Q: The target is a PPOX class probable F420-dependent enzyme.

Target sequence: MPKAPLPDDVSAFLAGPHPAVMATTGPAGPVSVATWYLWEDGRVLVNLDESRKRLDHLRADPRVSLTVLADGDWYTHVSVQGRVVDLHDDVDLADIDRLARHYTGSAYKRRDRRRVSAWIDVDRWHGWGRLENTDVDHHRRG

Starting minibinder: GGEDRRALMQAYRDASAEFTAHEKELRRLLDAGKADLREVEAFLLAIKTARAQLGRLSKSSDAKQAREDVLEIAGAIRGTMNHVEEEARN

Predicted complex (target, then binder):
């Protein structure tokens, strides 16, 4: 997997509100769930309900993988590997509002539950399909 | 092959029906307060992407390979749905 930083075209792709799946390490093995994400300056923001077991998993093991799919194209995707470097209470639901506006155009509708935000530093990435990494190795195409 | 084409179309119909059932269950869990809105919305978007790809696979000239690909995508969605359902039971 190529190291960060990501090429400009891959970063531009990640900036969109795409379908994504996040993998975390649970005590019984990996857990994968769909998630909203926000790509910002080589970092990923995700947001979880405070009750989620995945928060305990992330506190015990901060390593994550996020796979982001192109809309309507299952075979064009980018995976990033990284680590949660910050977990904080989402005061006034400000972070989930950013995600909701990004994905739906409106603020988040459920205001009666506490949420936690995670910032993820990205270490490595891999692209498939139109986003396949060819930046330094012209002979690895195909 | 006519047999390979018929098998592909059966797999496509089965997967499409399964996705419809998943979408209905996700909305039911949300309405019952057993699923998080963000999680449901994110998963519905993933299913939408899977459906688009199934549509393309249903038209593939390589019906045998396309059928295998349909089954793989359906399996991936089903596996993720199982995690949602397990979380809702807790």
């Amino acid at each position: 997997m190529p190291k960060a930083p990501l090429p400009d075209d891959v970063s531009a792709f990640l900036a969109g509100p795409h379908p994504a799946v996040m993998a975390t390490t649970g005590p019984a093995g990996p857990v994968s769930v769909a998630t909203w994400y926000l790509w910002e300056d080589g970092r990923v923001l995700v947001n979880l309900d405070e009750s989620r077991k995945r928060l305990d998993h992330l506190r015990a093991d901060p390593r994550v993988s996020l796979t982001v799919l192109a809309d309507g194209d299952w075979y064009t995707h980018v995976s990033v590997q990284g680590r949660v470097v910050d977990l904080h209470d989402d005061v006034d639901l400000a972070d989930i509002d950013r995600l909701a506006r990004h994905y739906t155009g409106s603020a988040y509708k459920r205001r009666d539950r506490r949420r936690v935000s995670a910032w993820i530093d990205v270490d490595r990435w891999h692209g498939w399909g139109r986003l396949e990494n060819t930046d330094v190795d012209h002979h690895r195409r195909g | 092959g006519g047999e390979d084409r018929r098998a592909l179309m059966q797999a496509y119909r089965d997967a499409s029906a399964e996705f419809t059932a998943h979408e209905k269950e996700l909305r039911r869990l949300l309405d019952a307060g057993k699923a998080d809105l963000r999680e449901v919305e994110a998963f519905l978007l993933a299913i939408k992407t899977a459906r688009a790809q199934l549509g393309r696979l249903s038209k593939s000239s390589d019906a045998k390979q396309a059928r295998e690909d349909v089954l793989e995508i359906a399996g991936a969605i089903r596996g993720t749905m199982n995690h949602v359902e397990e979380e809702a039971r807790n």

Every structure and effect on binding here comes from computation, not experiment.

In the model, does the binder mutation K64A tighten or loosen the complex?

A: It loosens it, so the starting design remains the incumbent, the best so far. Neither lysine nor alanine at this helix 3 position holds a steady target contact. Binder D69 newly packs against target Y75, but the contacts don't explain the decline.

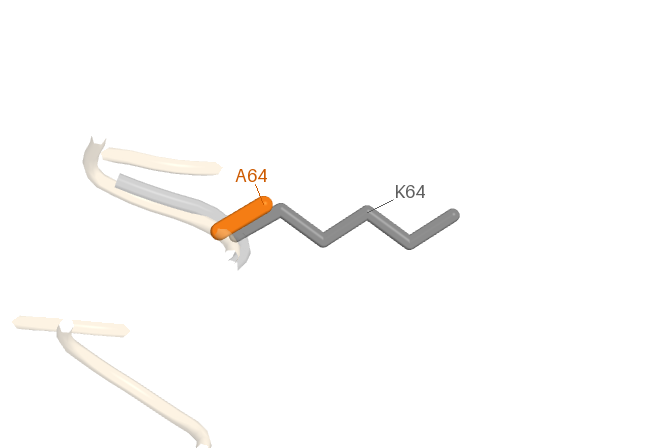
K64A, with the old side chain gray and the new one orange; target residues, blue in close-ups, are too distant to appear. Dashes in these pictures mark polar contacts in a single prediction; the text follows the consensus of the predictions, so the two can differ.

Q: Does I77K make the binder stickier?

A: No, it is predicted to be far less sticky. The helix 3 isoleucine rests against target W74, whereas the lysine variant cannot be placed reliably. A charge probably suits this aromatic contact poorly.

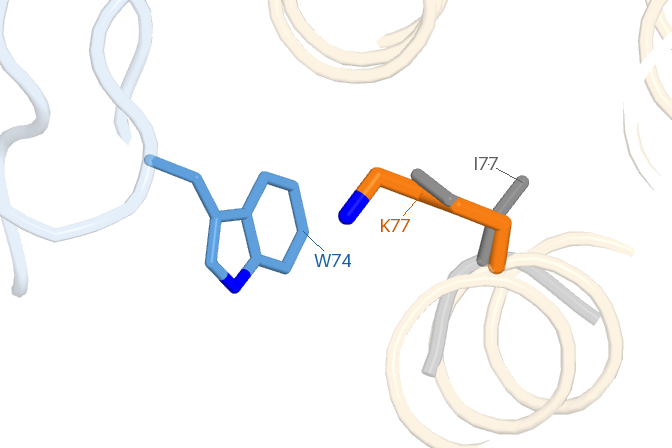
I77K overlaid on the earlier pose, beside target W74.

Q: Is A76R likely to hurt the interaction?

A: Yes, it likely hurts badly. This neighboring alanine also meets target W74, and with arginine the binding arrangement becomes uncertain. The long, charged side chain may not fit beside the ring.

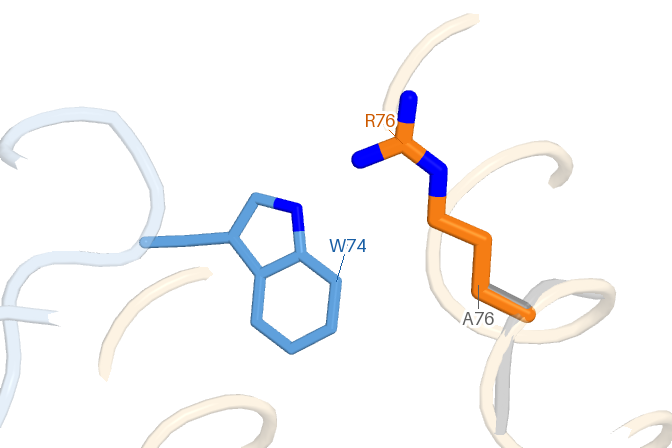
A76R overlaid on the earlier pose, beside target W74.

Q: Briefly, what is the predicted effect of A42L on binding?

A: Strongly negative. The helix 2 alanine sits against target A34 and T35, and leucine yields no dependable pose. That suggests a space too tight for the extra bulk.

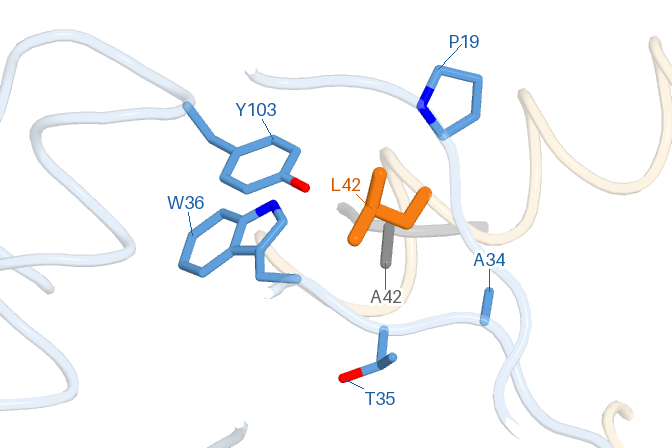
A42L with target P19, A34, T35, W36 and Y103.

Q: Which is predicted to bind more tightly, R56L or the incumbent?

A: The incumbent, by far. From helix 2, arginine hydrogen-bonds to the backbone of target G72. Leucine's side chain cannot, and finds no lasting contact. Binder L37, T49 and E87 also lose packing against target R110, W74 and R52, respectively, so the bond may steady the wider interface.

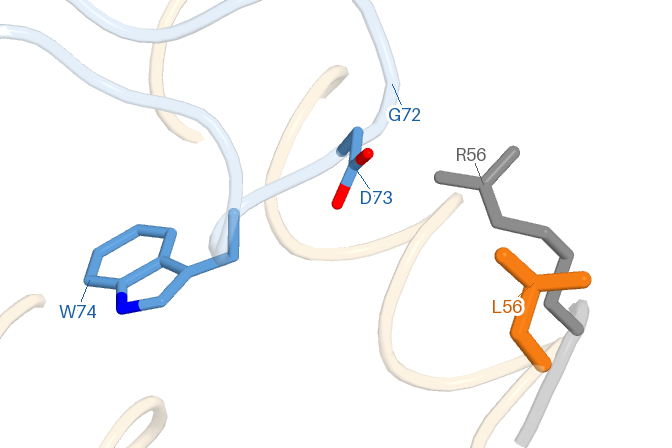
R56L with target G72, D73 and W74.

Q: Does T49Y tighten or loosen the modelled complex?

A: It loosens it. Threonine on helix 2 touches target L69, G72 and W74, while tyrosine reaches target P19, A70 and D71 instead. Elsewhere, binder R56 and D69 gain contacts, but binder D36, A52 and Q53 lose some. The large ring may disturb the fit along this target loop.

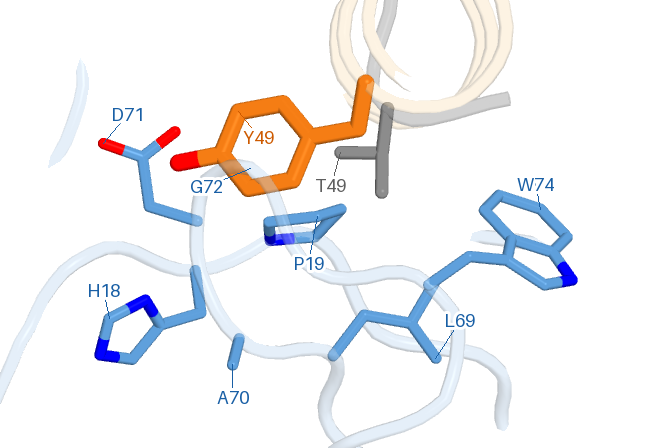
T49Y with target P19, L69, A70, D71, G72 and W74.

Q: Does R56K make the binder stickier?

A: No, about equally sticky in the prediction, so arginine stays. Lysine preserves the hydrogen bond to the backbone of target G72. Together with the leucine result, this suggests that a long, positive hydrogen-bond donor matters here.

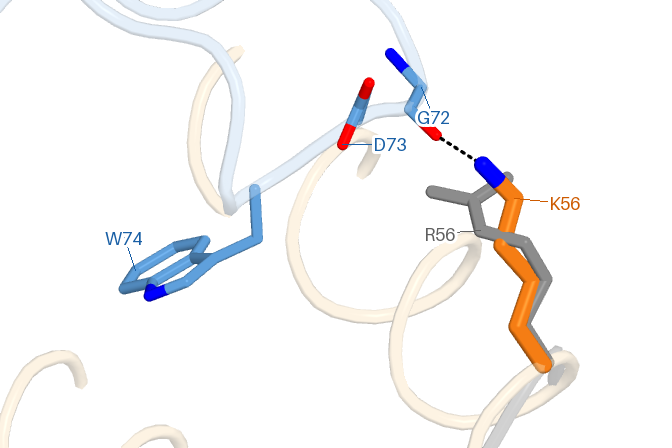
R56K with target G72, D73 and W74.

Q: Is T80L expected to hurt the interaction?

A: No, it is expected to help greatly, and this variant becomes the incumbent. Threonine on helix 3 only grazes target S32 and A34. Leucine packs against V21, S32 and V33 in the target's strands. Covering that largely nonpolar patch probably outweighs the packing lost between binder E87 and target R52.

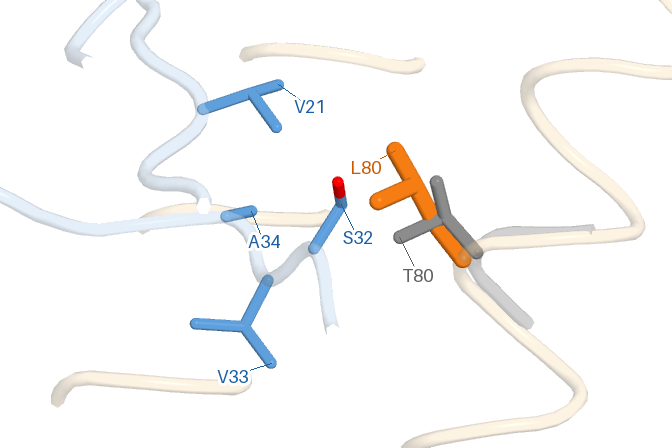
T80L with target V21, S32, V33 and A34.

Q: What is the computed effect of A46V on binding?

A: Positive. It joins T80L in the incumbent. The helix 2 alanine scarcely reaches target P19 and W74, while valine settles against both. Its extra methyl groups plausibly fill a gap between the rings.

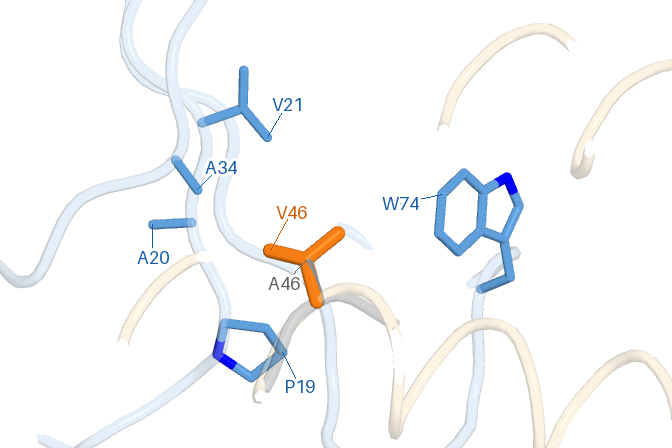
A46V with target P19, A20, V21, A34 and W74.

Q: Compare A52S with the incumbent: which binds more tightly?

A: Neither; they look equivalent in the model, so alanine stays. Both residues lie against target G72 from helix 2, and serine's hydroxyl adds no evident interaction.

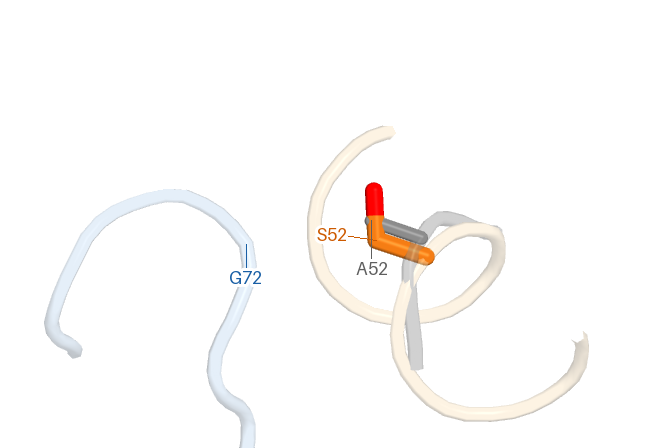
A52S beside target G72.

Q: Does E87D tighten or loosen the complex?

A: Neither; modelled binding is about unchanged, and glutamate stays. On helix 3, it forms a salt bridge with target R52, while the shorter aspartate pairs with target R54. Binder H83 also gains a hydrogen bond to the backbone of target S32. Either acid apparently suits this basic patch.

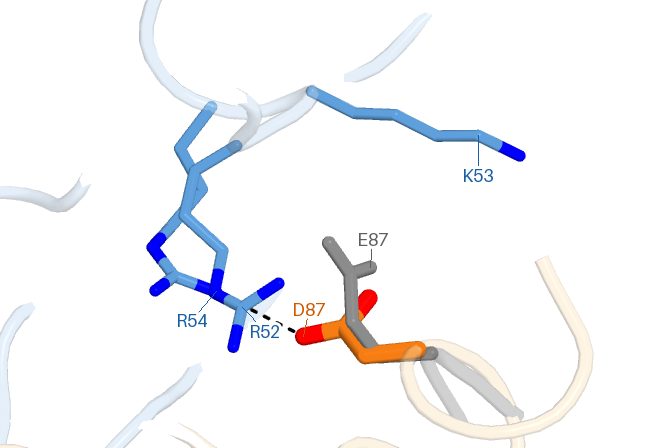
E87D with target R52, K53 and R54.

Q: Does A52L make the binder stickier?

A: No, predicted stickiness is similar, so the incumbent holds. Like alanine and serine, leucine touches only target G72. With no side chain, that glycine probably offers little more surface to cover.

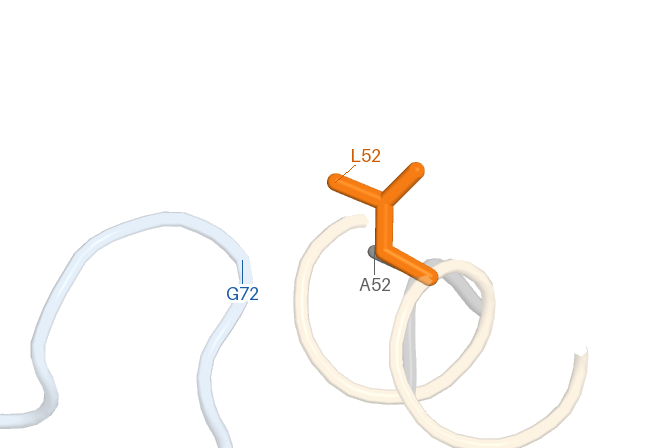
A52L beside target G72.

Q: Is R38L likely to hurt the interaction?

A: No, it is predicted to help, making T80L+A46V+R38L the incumbent. The helix 2 arginine hydrogen-bonds to target T35 and the backbone of target N47, but sits near the target's positive R54 and R115. Leucine gives up those bonds while keeping the packing against target T35, W36, I96 and Y108, and its own backbone's hydrogen bond to that tyrosine. Binder E39 also shifts its packing from target R52 to V33. Relief from charge repulsion may more than repay the lost bonds.

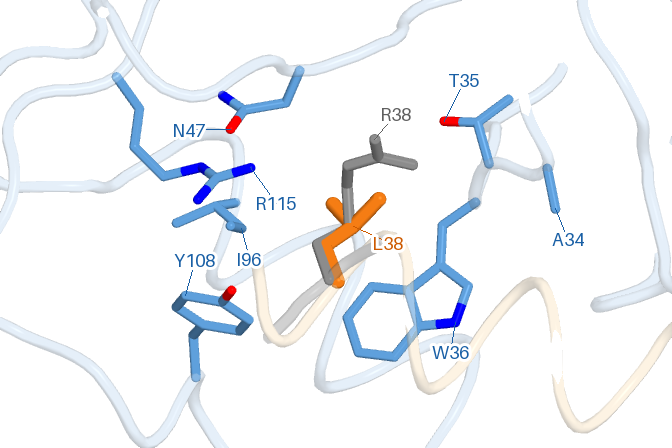
R38L with target T35, W36, N47, I96, Y108 and R115.

Q: How does L30Q affect predicted binding?

A: Neutrally. The helix 1 leucine, which stays, merely brushes target R110, and glutamine makes no persistent contact. The position seems peripheral.

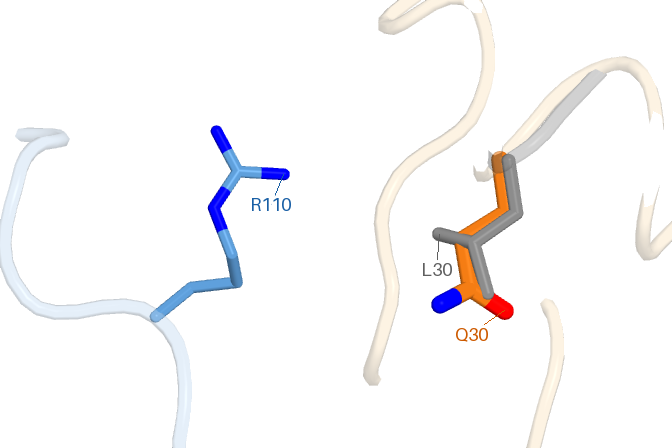
L30Q beside target R110.

Q: Between I77V and the incumbent, which binds more tightly?

A: Neither stands out in the predictions, so isoleucine stays. Valine keeps the contact with target W74. Given the lysine result, nonpolar character appears more important here than exact size.

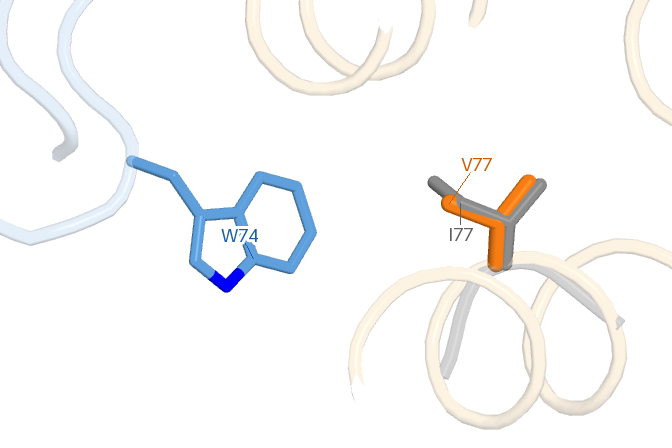
I77V beside target W74.

Q: In the model, does Q53M tighten or loosen the complex?

A: Neither, and the incumbent stands. Glutamine on helix 2 lies against target W74 and Y75 and hydrogen-bonds to the tryptophan's backbone. Methionine loses that bond but extends the packing to target D73. Meanwhile, binder I73 gains contact with target Y75, and binder T49 loses contact with target D73. These changes may roughly cancel.

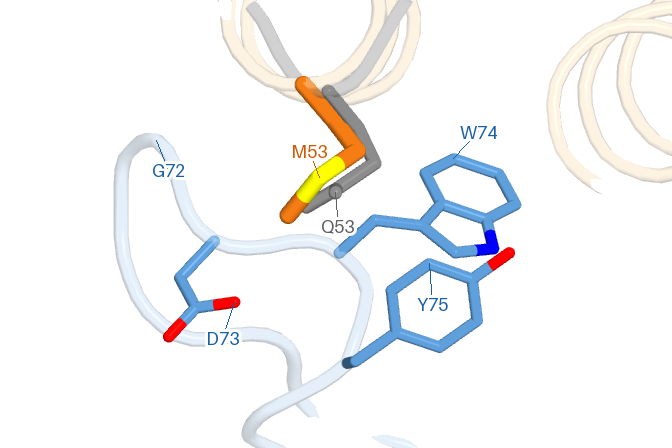
Q53M with target G72, D73, W74 and Y75.

Q: Does L45K make the binder stickier?

A: No, it is computed to be about as sticky, so leucine stays. From helix 2, both residues meet target P19 and Y103. Lysine adds contact with target H18 and a salt bridge to target D71, perhaps offset by the cost of drawing its charge partly out of water.

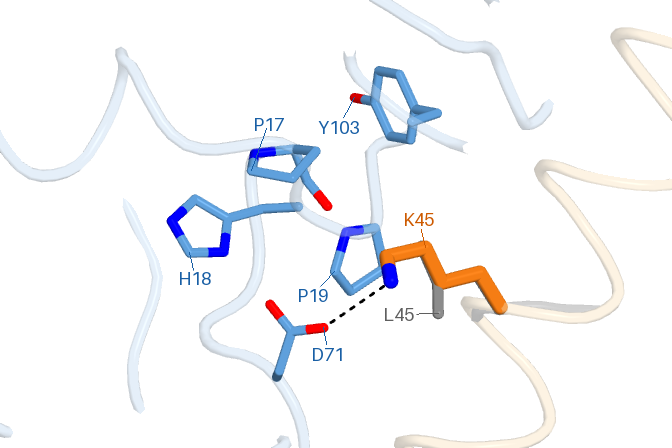
L45K with target P17, H18, P19, D71 and Y103.

Q: Which design ranks best overall?

A: T80L+A46V+R38L, which has a confidently modelled interface and is predicted to bind far better than the starting design.

Its sequence: GGEDRRALMQAYRDASAEFTAHEKELRRLLDAGKADLLEVEAFLLVIKTARAQLGRLSKSSDAKQAREDVLEIAGAIRGLMNHVEEEARN

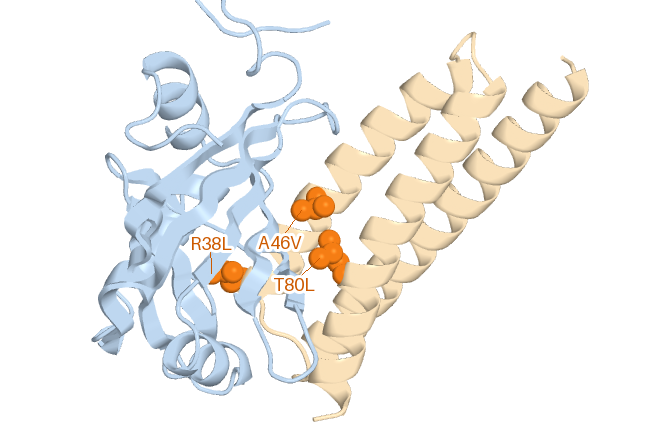
The final complex, with the target pale blue, the binder pale orange, and binder L38, V46 and L80 as orange spheres.

Q: What does this target want from a binder?

A: The predictions favor well-fitted nonpolar side chains on helices 2 and 3. Binder L80 covers the strand patch around target V21 and V33, and brings the largest gain. Binder V46 spans target P19 and W74, and binder L38 packs near the target's arginines without adding positive charge.

They also favor keeping small residues at binder positions 42 and 76, isoleucine or valine at 77, and arginine or lysine at 56 to reach the backbone of target G72. Acidic binder residues at 36, 39 and 87 complement the target's arginines. Binder positions 30, 45, 52 and 53 tolerate the substitutions tried, without clear benefit.

On the binder, the predictions argue against bulk at 42, a large ring at 49, long charged side chains at 76 and 77, positive charge at 38, and losing the hydrogen-bond donor at 56. They also prefer lysine to alanine at 64, for reasons the contacts leave open.